The site considered here, on a mitochondrial pentatricopeptide repeat-containing protein from Sesamum, poses a mixed chemical problem. Its helical surface sets arginines and histidines beside small and aliphatic residues, and the adjoining loops add hydrophobic groups. A binder must cover the nonpolar patches without stranding charged groups away from water.

The target sequence is: MRWPAVCSTPSSLARHCRALMRSCARHSVLGTGQKLHATVITSGLLDLPKTFLRNVILHMYAACGDVLAARKLFDEIPITQKDTVDWTMLMDCYSRGGLSMDALSLFVSMRREGY

The starting binder, a 120-residue nanobody, is: EVQLVESGGGLVQPGGSLRLSCTTSTSSLSILERGWYRQAPGKQRELVASILSFDIKIYADSMKGRFTISRDNARNTVFLEMNNLTTEDTAVYYCNALVDYPDGEDEDYWGQGTQVTVSS

In silico complex, binder last:
């Protein structure tokens, strides 16, 4: 993917990538989401503070049903930067994939963390 | 606020073609995604095609090869070219835009819809 010239700052580019990632999630286009994730990595955008790109990428993989990729990102997000949606989307992804024991285990962990 | 104006719907015979147009009322907002959805009677609204920033195009599997989405940025217009239409394509077609607000959440805007009827 090539960045348009209008995305002249790292934070405006990160914001556009968040929006595109949400579009991939809502249309369940895993392949496009994976390519965008790779572009986010190669552009160095994950190193920027407080962009919440990992959270949105997690949500995209969960919506697209890639539970392994979703879990990997979930584990990479510091507990202080997780929110309720991070937990509930991963649990739903486990449940839809028939992994009910994993979903239950995650729920127990969520409750222990005070969510 | 964004207003979307669809045109190009109508009555067409099976095997025919139509071109839908959707013009956005303003160019001052950052539009990340424009697309077409359809809703047949008694069914849920479904994606037909969407065009994202960076010219990324998404088609529903059932429309693949028959429908083409494109845009003309100078006129703030997106098009849906529909070919080889069948009675299964009869629906109200809605234009959609996803608008990027820098300090807010993205918002979806919808047109009023344009009827496409495929009938002998």
């Amino acid at each position: 993917m090539r960045w348009p010239a209008v995305c002249s700052t790292p934070s405006s580019l990160a914001r556009h990538c968040r929006a595109l990632m949400r579009s991939c999630a809502r249309h369940s286009v895993l392949g496009t989401g994976q390519k965008l994730h790779a572009t986010v990595i190669t552009s160095g955008l994950l190193d920027l503070p407080k962009t919440f790109l990992r959270n949105v990428i997690l949500h995209m993989y969960a919506a697209c049903g890639d539970v392994l990729a979703a879990r990997k990102l979930f584990d990479e997000i510091p507990i202080t930067q997780k929110d309720t949606v991070d937990w509930t989307m991963l649990m739903d992804c486990y449940s839809r994939g028939g992994l009910s024991m994993d979903a239950l285990s995650l729920f127990v962990s969520m409750r222990r963390e005070g969510y | 606020e964004v207003q979307l104006v669809e045109s190009g719907g109508g009555l067409v015979q099976p095997g025919g073609s139509l071109r839908l147009s959707c013009t956005t009322s303003t160019s001052s907002l950052s539009i990340l995604e424009r697309g077409w959805y359809r809703q047949a009677p008694g069914k849920q609204r479904e994606l037909v095609a969407s065009i994202l920033s960076f010219d990324i195009k998404i088609y529903a599997d059932s429309m693949k090869g028959r429908f083409t989405i494109s845009r003309d940025n100078a006129r703030n217009t997106v098009f849906l070219e529909m070919n080889n239409l069948t009675t299964e394509d009869t629906a109200v077609y809605y234009c959609n835009a996803l608008v990027d607000y820098p300090d807010g959440e993205d918002e979806d805007y919808w047109g009023q819809g344009t009827q496409v009827t495929v009938s002998s």

All structures and changes in binding described here come from computation, not experiment. Residues are numbered sequentially along each chain, without an antibody numbering scheme. Each variant carries one binder mutation and is compared with the template, the best design up to that point.

## G104I in CDR3

G104I replaces a glycine that has no steady contact with the target. With this mutation, the complex is predicted to hold as before. The isoleucine also finds no partner. Elsewhere, binder F54 gains contact with target R2, while binder E33 loses its salt bridge to target R26 and its packing against H27. The starting design remains the template.

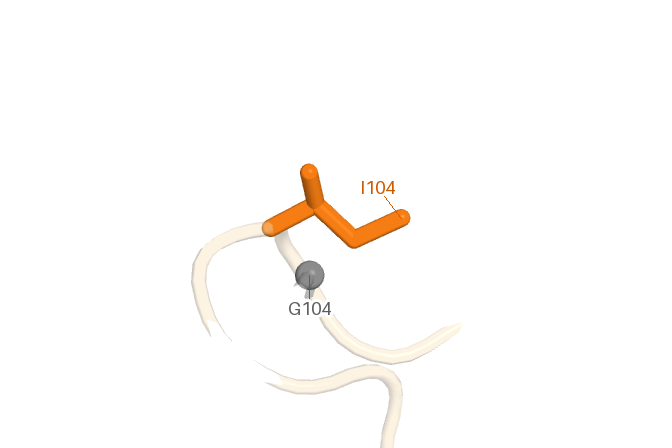
G104I, with no target residue near enough to draw; close-ups show the old side chain in gray, the new in orange and target residues in blue. Throughout, dashed lines are the polar contacts of just the one model drawn; the text goes by what most predictions agree on, which may be fewer bonds.

## L52F in CDR2

L52F enlarges a leucine that rests against target L20 and S23. Following this mutation, the modelled complex shows essentially unchanged binding. Phenylalanine covers the same residues, suggesting that either hydrophobic shape suits this patch. Binder E33 again loses its packing against target H27, and binder N96 its hydrogen bond to target R26. The leucine is retained.

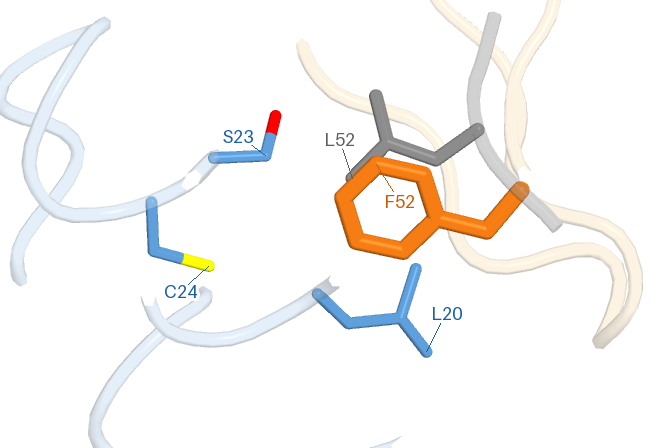
L52F beside target L20, S23 and C24.

## D106M in CDR3

D106M removes an aspartate that forms a salt bridge with target R22. Applied to this binder, it is predicted to be neutral. Methionine lies against the same arginine, so nonpolar contact may compensate for the lost ion pair. The template keeps D106.

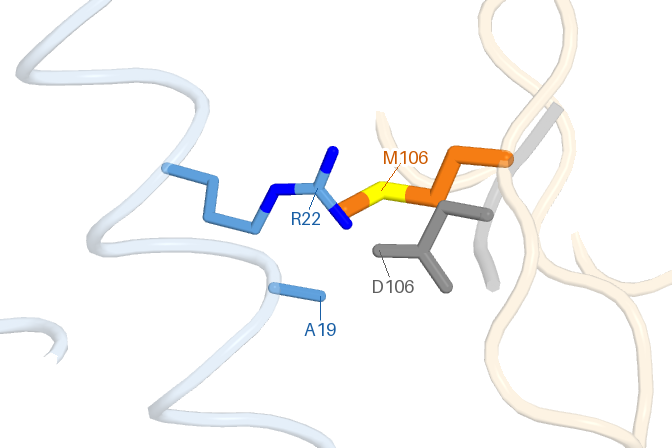
D106M near target A19 and R22.

## L32M in CDR1

L32M alters a leucine in contact with target A19. Introducing it leaves the predicted affinity about the same. Methionine reaches target H16 as well as A19, and binder I56 gains target T32, while binder E33 loses its packing against target H27. Exchanging one nonpolar chain for another apparently matters little here, and the mutation is set aside.

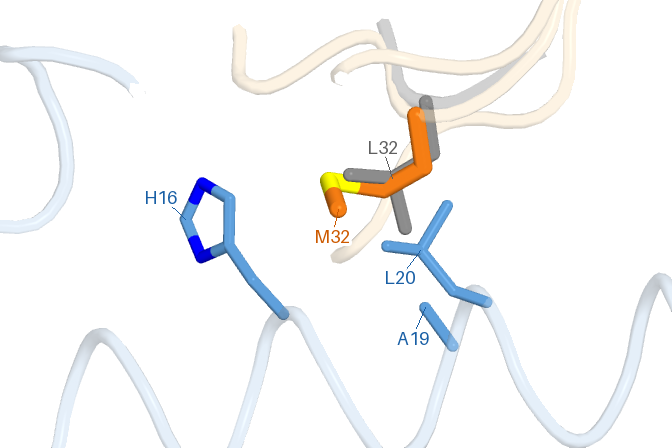
L32M with target H16, A19 and L20.

## P102Y in CDR3

P102Y replaces a proline that makes no lasting contact with the target. The modelled complex suggests little change in binding. Tyrosine meets target R15, but the contacts of binder E33 (packing on target H27) and N96 (hydrogen bonding to target R26) lapse. The gain and losses may cancel, and the template is unchanged.

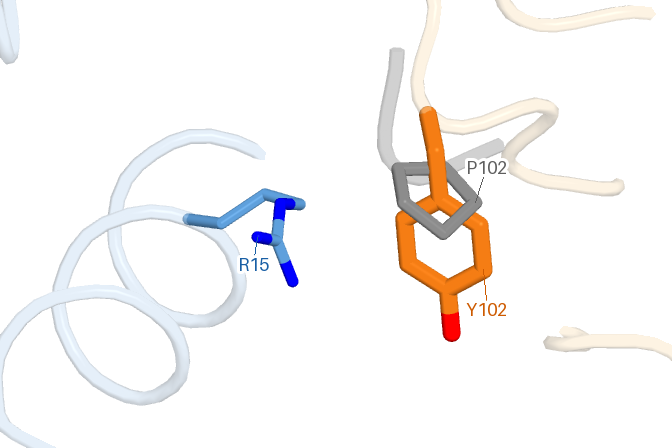
P102Y beside target R15.

## L98W in CDR3

L98W replaces a leucine that only grazes target R26. Its predicted effect on binding is favorable. Tryptophan lies against both R22 and R26 of the target. Binder D100 gains a salt bridge to R22 and binder S53 meets target L20, although binder N96 loses its hydrogen bond to R26. The broad, electron-rich indole probably suits arginine, offering a surface for both its aliphatic chain and its flat cationic head. This variant becomes the template.

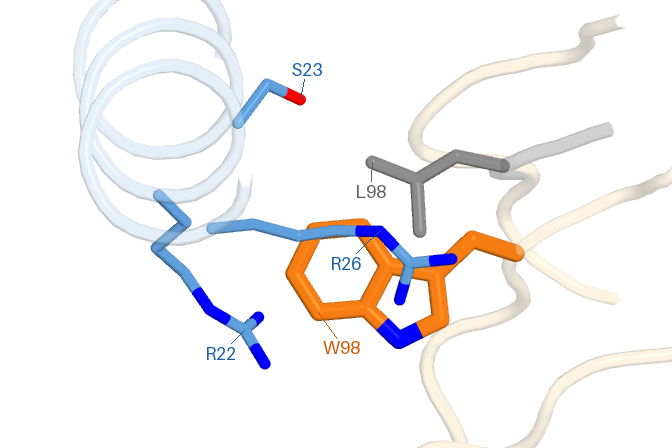
L98W with target R22, S23 and R26.

## W98M in CDR3

W98M exchanges the tryptophan lying against target R22 and R26 for a flexible chain. Owing to this mutation, the complex is predicted to weaken sharply. No reliable binding arrangement emerges, so new contacts cannot be assigned. The result supports a preference for the aromatic ring, although its loss alone does not explain the severity, since the earlier leucine designs did dock. W98 stays.

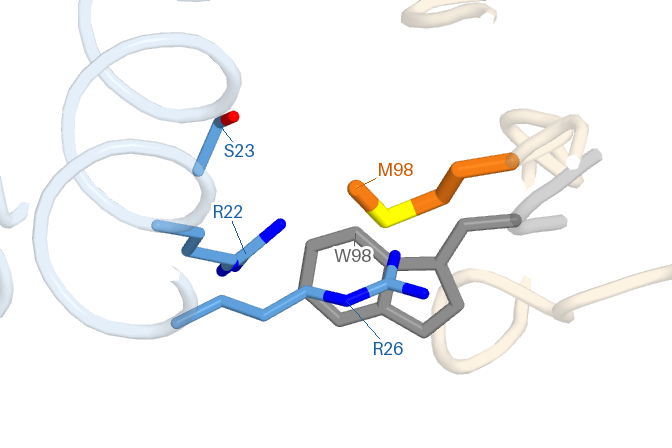
W98M with target R22, S23 and R26.

## F54Y in CDR2

F54Y adds a hydroxyl to a ring nestled among target W3, P4, C7, L13, H16 and L20. Following this mutation, the modelled complex shows impaired binding. Tyrosine keeps most of these neighbors but loses L13, and binder S53 leaves target L20. The largely nonpolar pocket probably accommodates a hydroxyl poorly, since burying it costs hydration with no evident hydrogen bond in return. Phenylalanine is kept.

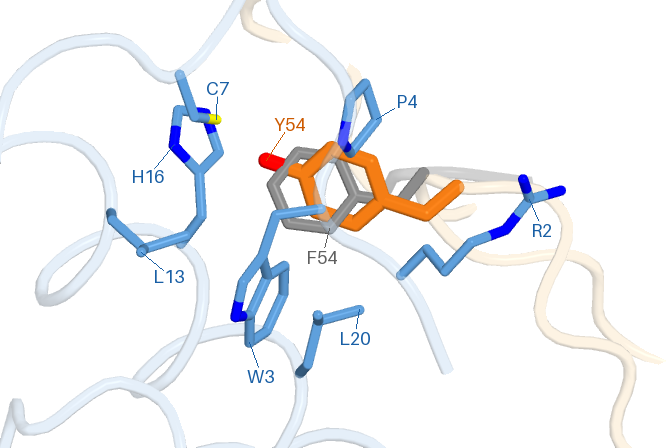
F54Y among target R2, W3, P4, C7, L13, H16 and L20.

## I56P in CDR2

I56P replaces an isoleucine touching target M1 and L20. It is predicted to be detrimental to binding. Proline retains only L20, binder F54 loses target P4 and C7, and binder S53 loses L20. These neighboring losses suggest that proline's constrained backbone shifts the loop, partly unseating F54. The template retains I56.

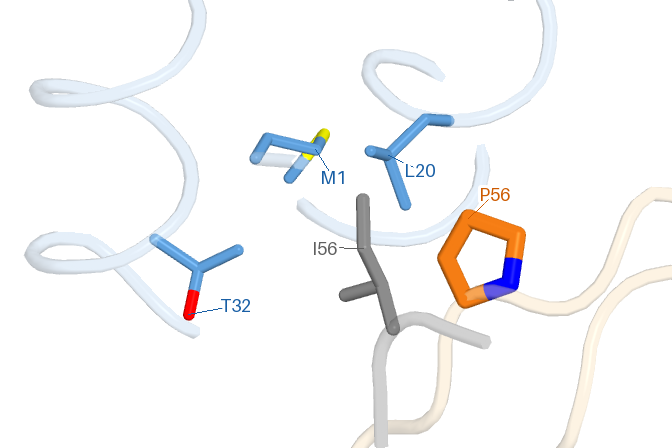
I56P with target M1, L20 and T32.

## S50N in CDR2

S50N lengthens a serine that just brushes target H27. Introducing it leaves the computed affinity much as it was. Asparagine hydrogen-bonds to H27 and binder F54 gains target C17, but binder L47 loses contact with H27. One interaction with the histidine seems to be traded for another, and the mutation is not adopted.

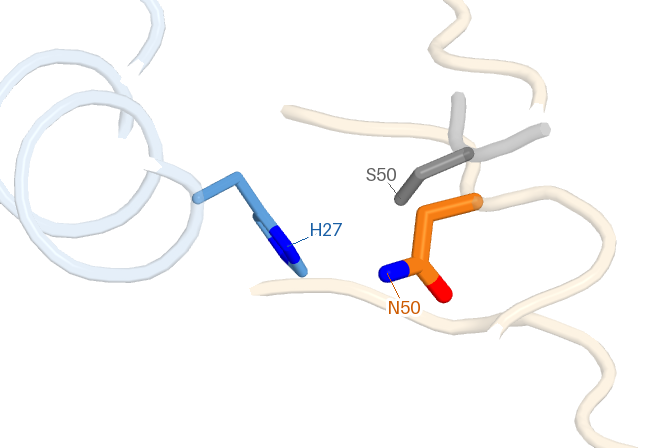
S50N beside target H27.

## L32K in CDR1

L32K puts a positive charge in place of a leucine that, in the current template, only skims target A19, R22 and S23. The modelled complex suggests that this tightens binding. Lysine packs against A19, with no other change in contacts. The contacts explain little, as methionine also touched A19 without benefit in an earlier template; a polar end may simply suit this position better. K32 is carried forward alongside W98.

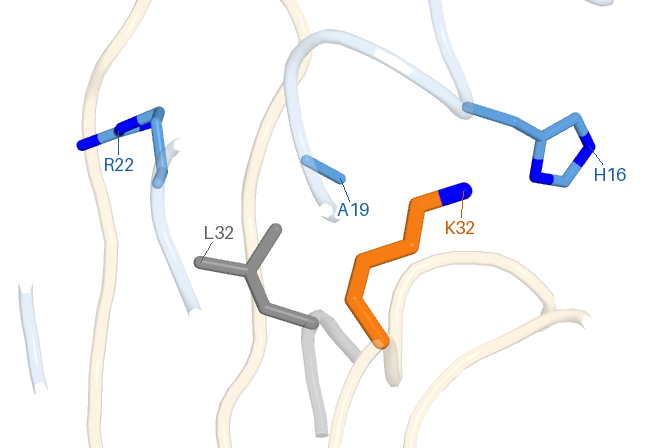
L32K with target H16, A19 and R22.

## S28I in CDR1

S28I changes a serine with no steady partner on the target. The predicted effect is neutral. Isoleucine likewise stays out of the interface, so its added hydrophobic surface presumably has nothing to cover. The serine remains.

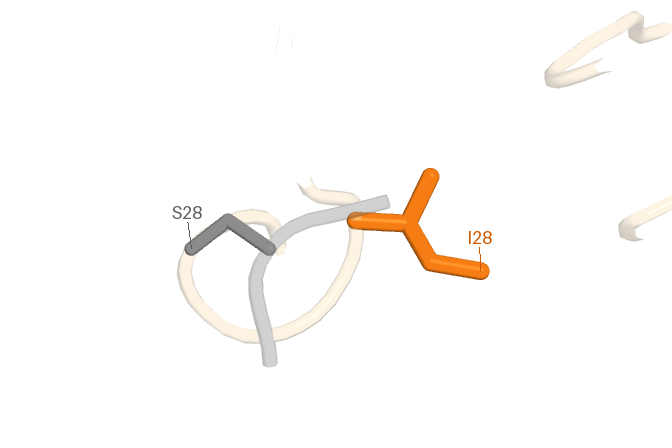
S28I, with no target residue close enough to be drawn.

## D100E in CDR3

D100E extends an aspartate that lies against target R22 and forms a salt bridge with it. With this mutation, the complex is expected to stay as stable as before. Glutamate preserves both interactions, probably because the flexible arginine can meet a carboxylate at either length. The template keeps D100.

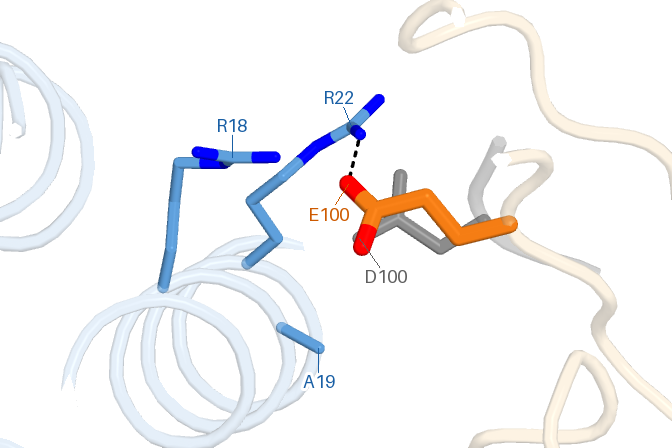
D100E with target R18, A19 and R22.

## D55N in CDR2

D55N neutralizes an aspartate that has no persistent target contact. Following this mutation, predicted binding is about the same. Asparagine also remains unengaged, suggesting that this charge contributes little despite the basic target surface. The mutation is not retained.

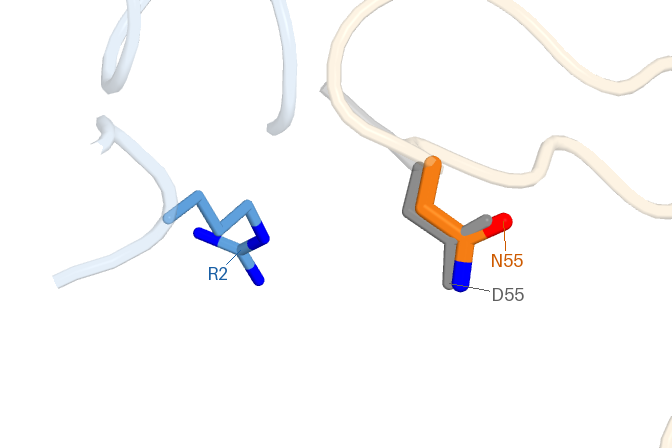
D55N near target R2.

## E33S in CDR1

E33S shortens a glutamate that hydrogen-bonds to target S23 and H27, packs against H27 and forms a salt bridge with R26. It is predicted to be severely detrimental, and the variant yields no dependable model of the complex. Serine lacks both the charge and the reach of glutamate, so it probably cannot sustain this polar network. Which interaction matters most is unresolved. E33 is kept.

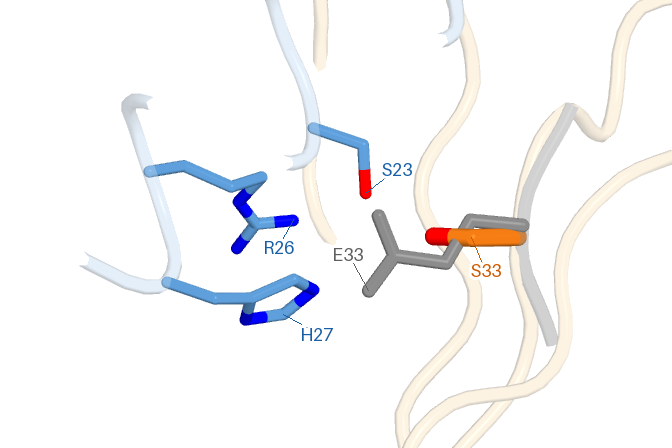
E33S with target S23, R26 and H27.

## D106E in CDR3

D106E lengthens the aspartate paired with target R22. Introducing it leaves the predicted affinity essentially unchanged. The salt bridge survives, and since methionine was also tolerated earlier, this position appears undemanding in both length and charge. The template stands.

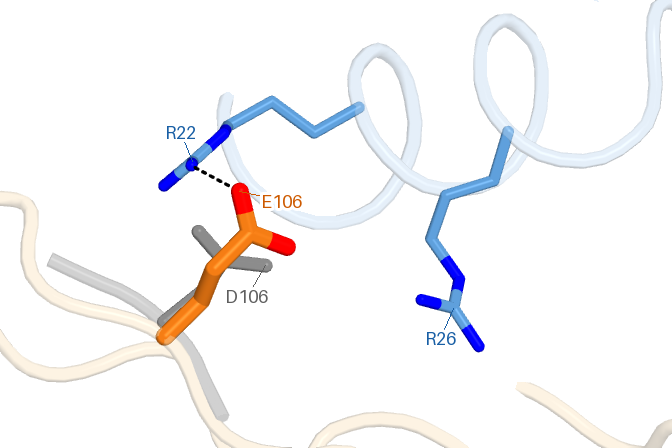
D106E with target R22 and R26.

## K32D in CDR1

K32D reverses the charge of the lysine resting on target A19. The modelled complex suggests tighter binding than with the template. Aspartate still touches A19, and the gains lie elsewhere: binder Y37 hydrogen-bonds to target R26, binder D100 meets A19, and binder Y101 forms a backbone hydrogen bond with target R18.

A short acidic residue may let the binder settle closer to this arginine-rich helix. Charge complementarity cannot be the whole explanation, however, because lysine itself improved on leucine in the predictions and D32 forms no salt bridge. This variant becomes the template.

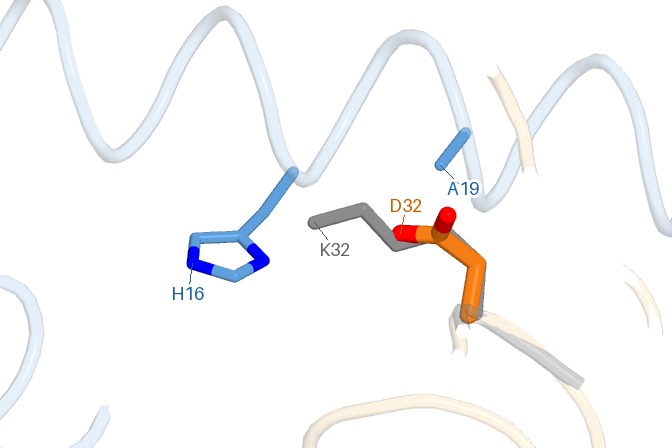
K32D with target H16 and A19.

## The resulting design

The best design overall carries L32D and L98W relative to the start. Its predicted binding is far better than that of the starting nanobody, although the modelled interface is only moderately certain.

Its sequence is: EVQLVESGGGLVQPGGSLRLSCTTSTSSLSIDERGWYRQAPGKQRELVASILSFDIKIYADSMKGRFTISRDNARNTVFLEMNNLTTEDTAVYYCNAWVDYPDGEDEDYWGQGTQVTVSS

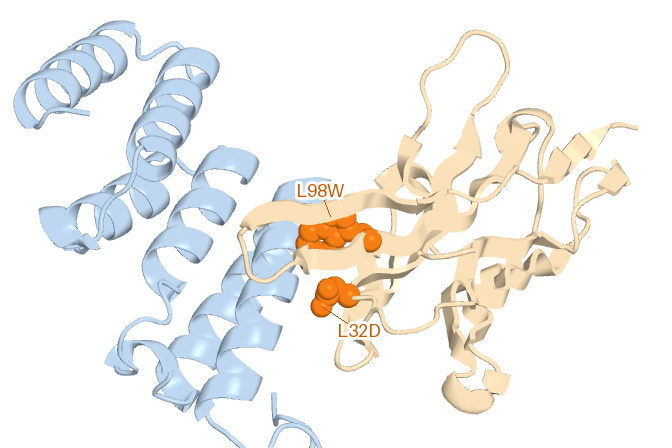
The final complex, with the target in pale blue, the binder in pale orange and the side chains that differ from the start as orange spheres.

## What the target asks of a binder

The predictions favor a polar anchor and an aromatic surface against the basic helix. Binder E33 supplies a long acidic side chain to target S23, R26 and H27, while binder W98 covers target R22 and R26. Binder D100, D106 and D108 add salt bridges to the arginines, with glutamate tolerated at 100 and 106. At binder position 32, charged residues are preferred to leucine, and aspartate fares best of those tried.

On the nonpolar side, the predictions favor phenylalanine at binder position 54, in the pocket around target W3 and L20, supported by isoleucine at 56 and leucine or phenylalanine at 52. Binder L47 and I58 flank target H27 but remain untested. The changes to avoid are serine at 33, methionine at 98, a ring hydroxyl at 54 and proline at 56. Added bulk away from the interface, or an isolated new contact at its edge, brings little predicted benefit.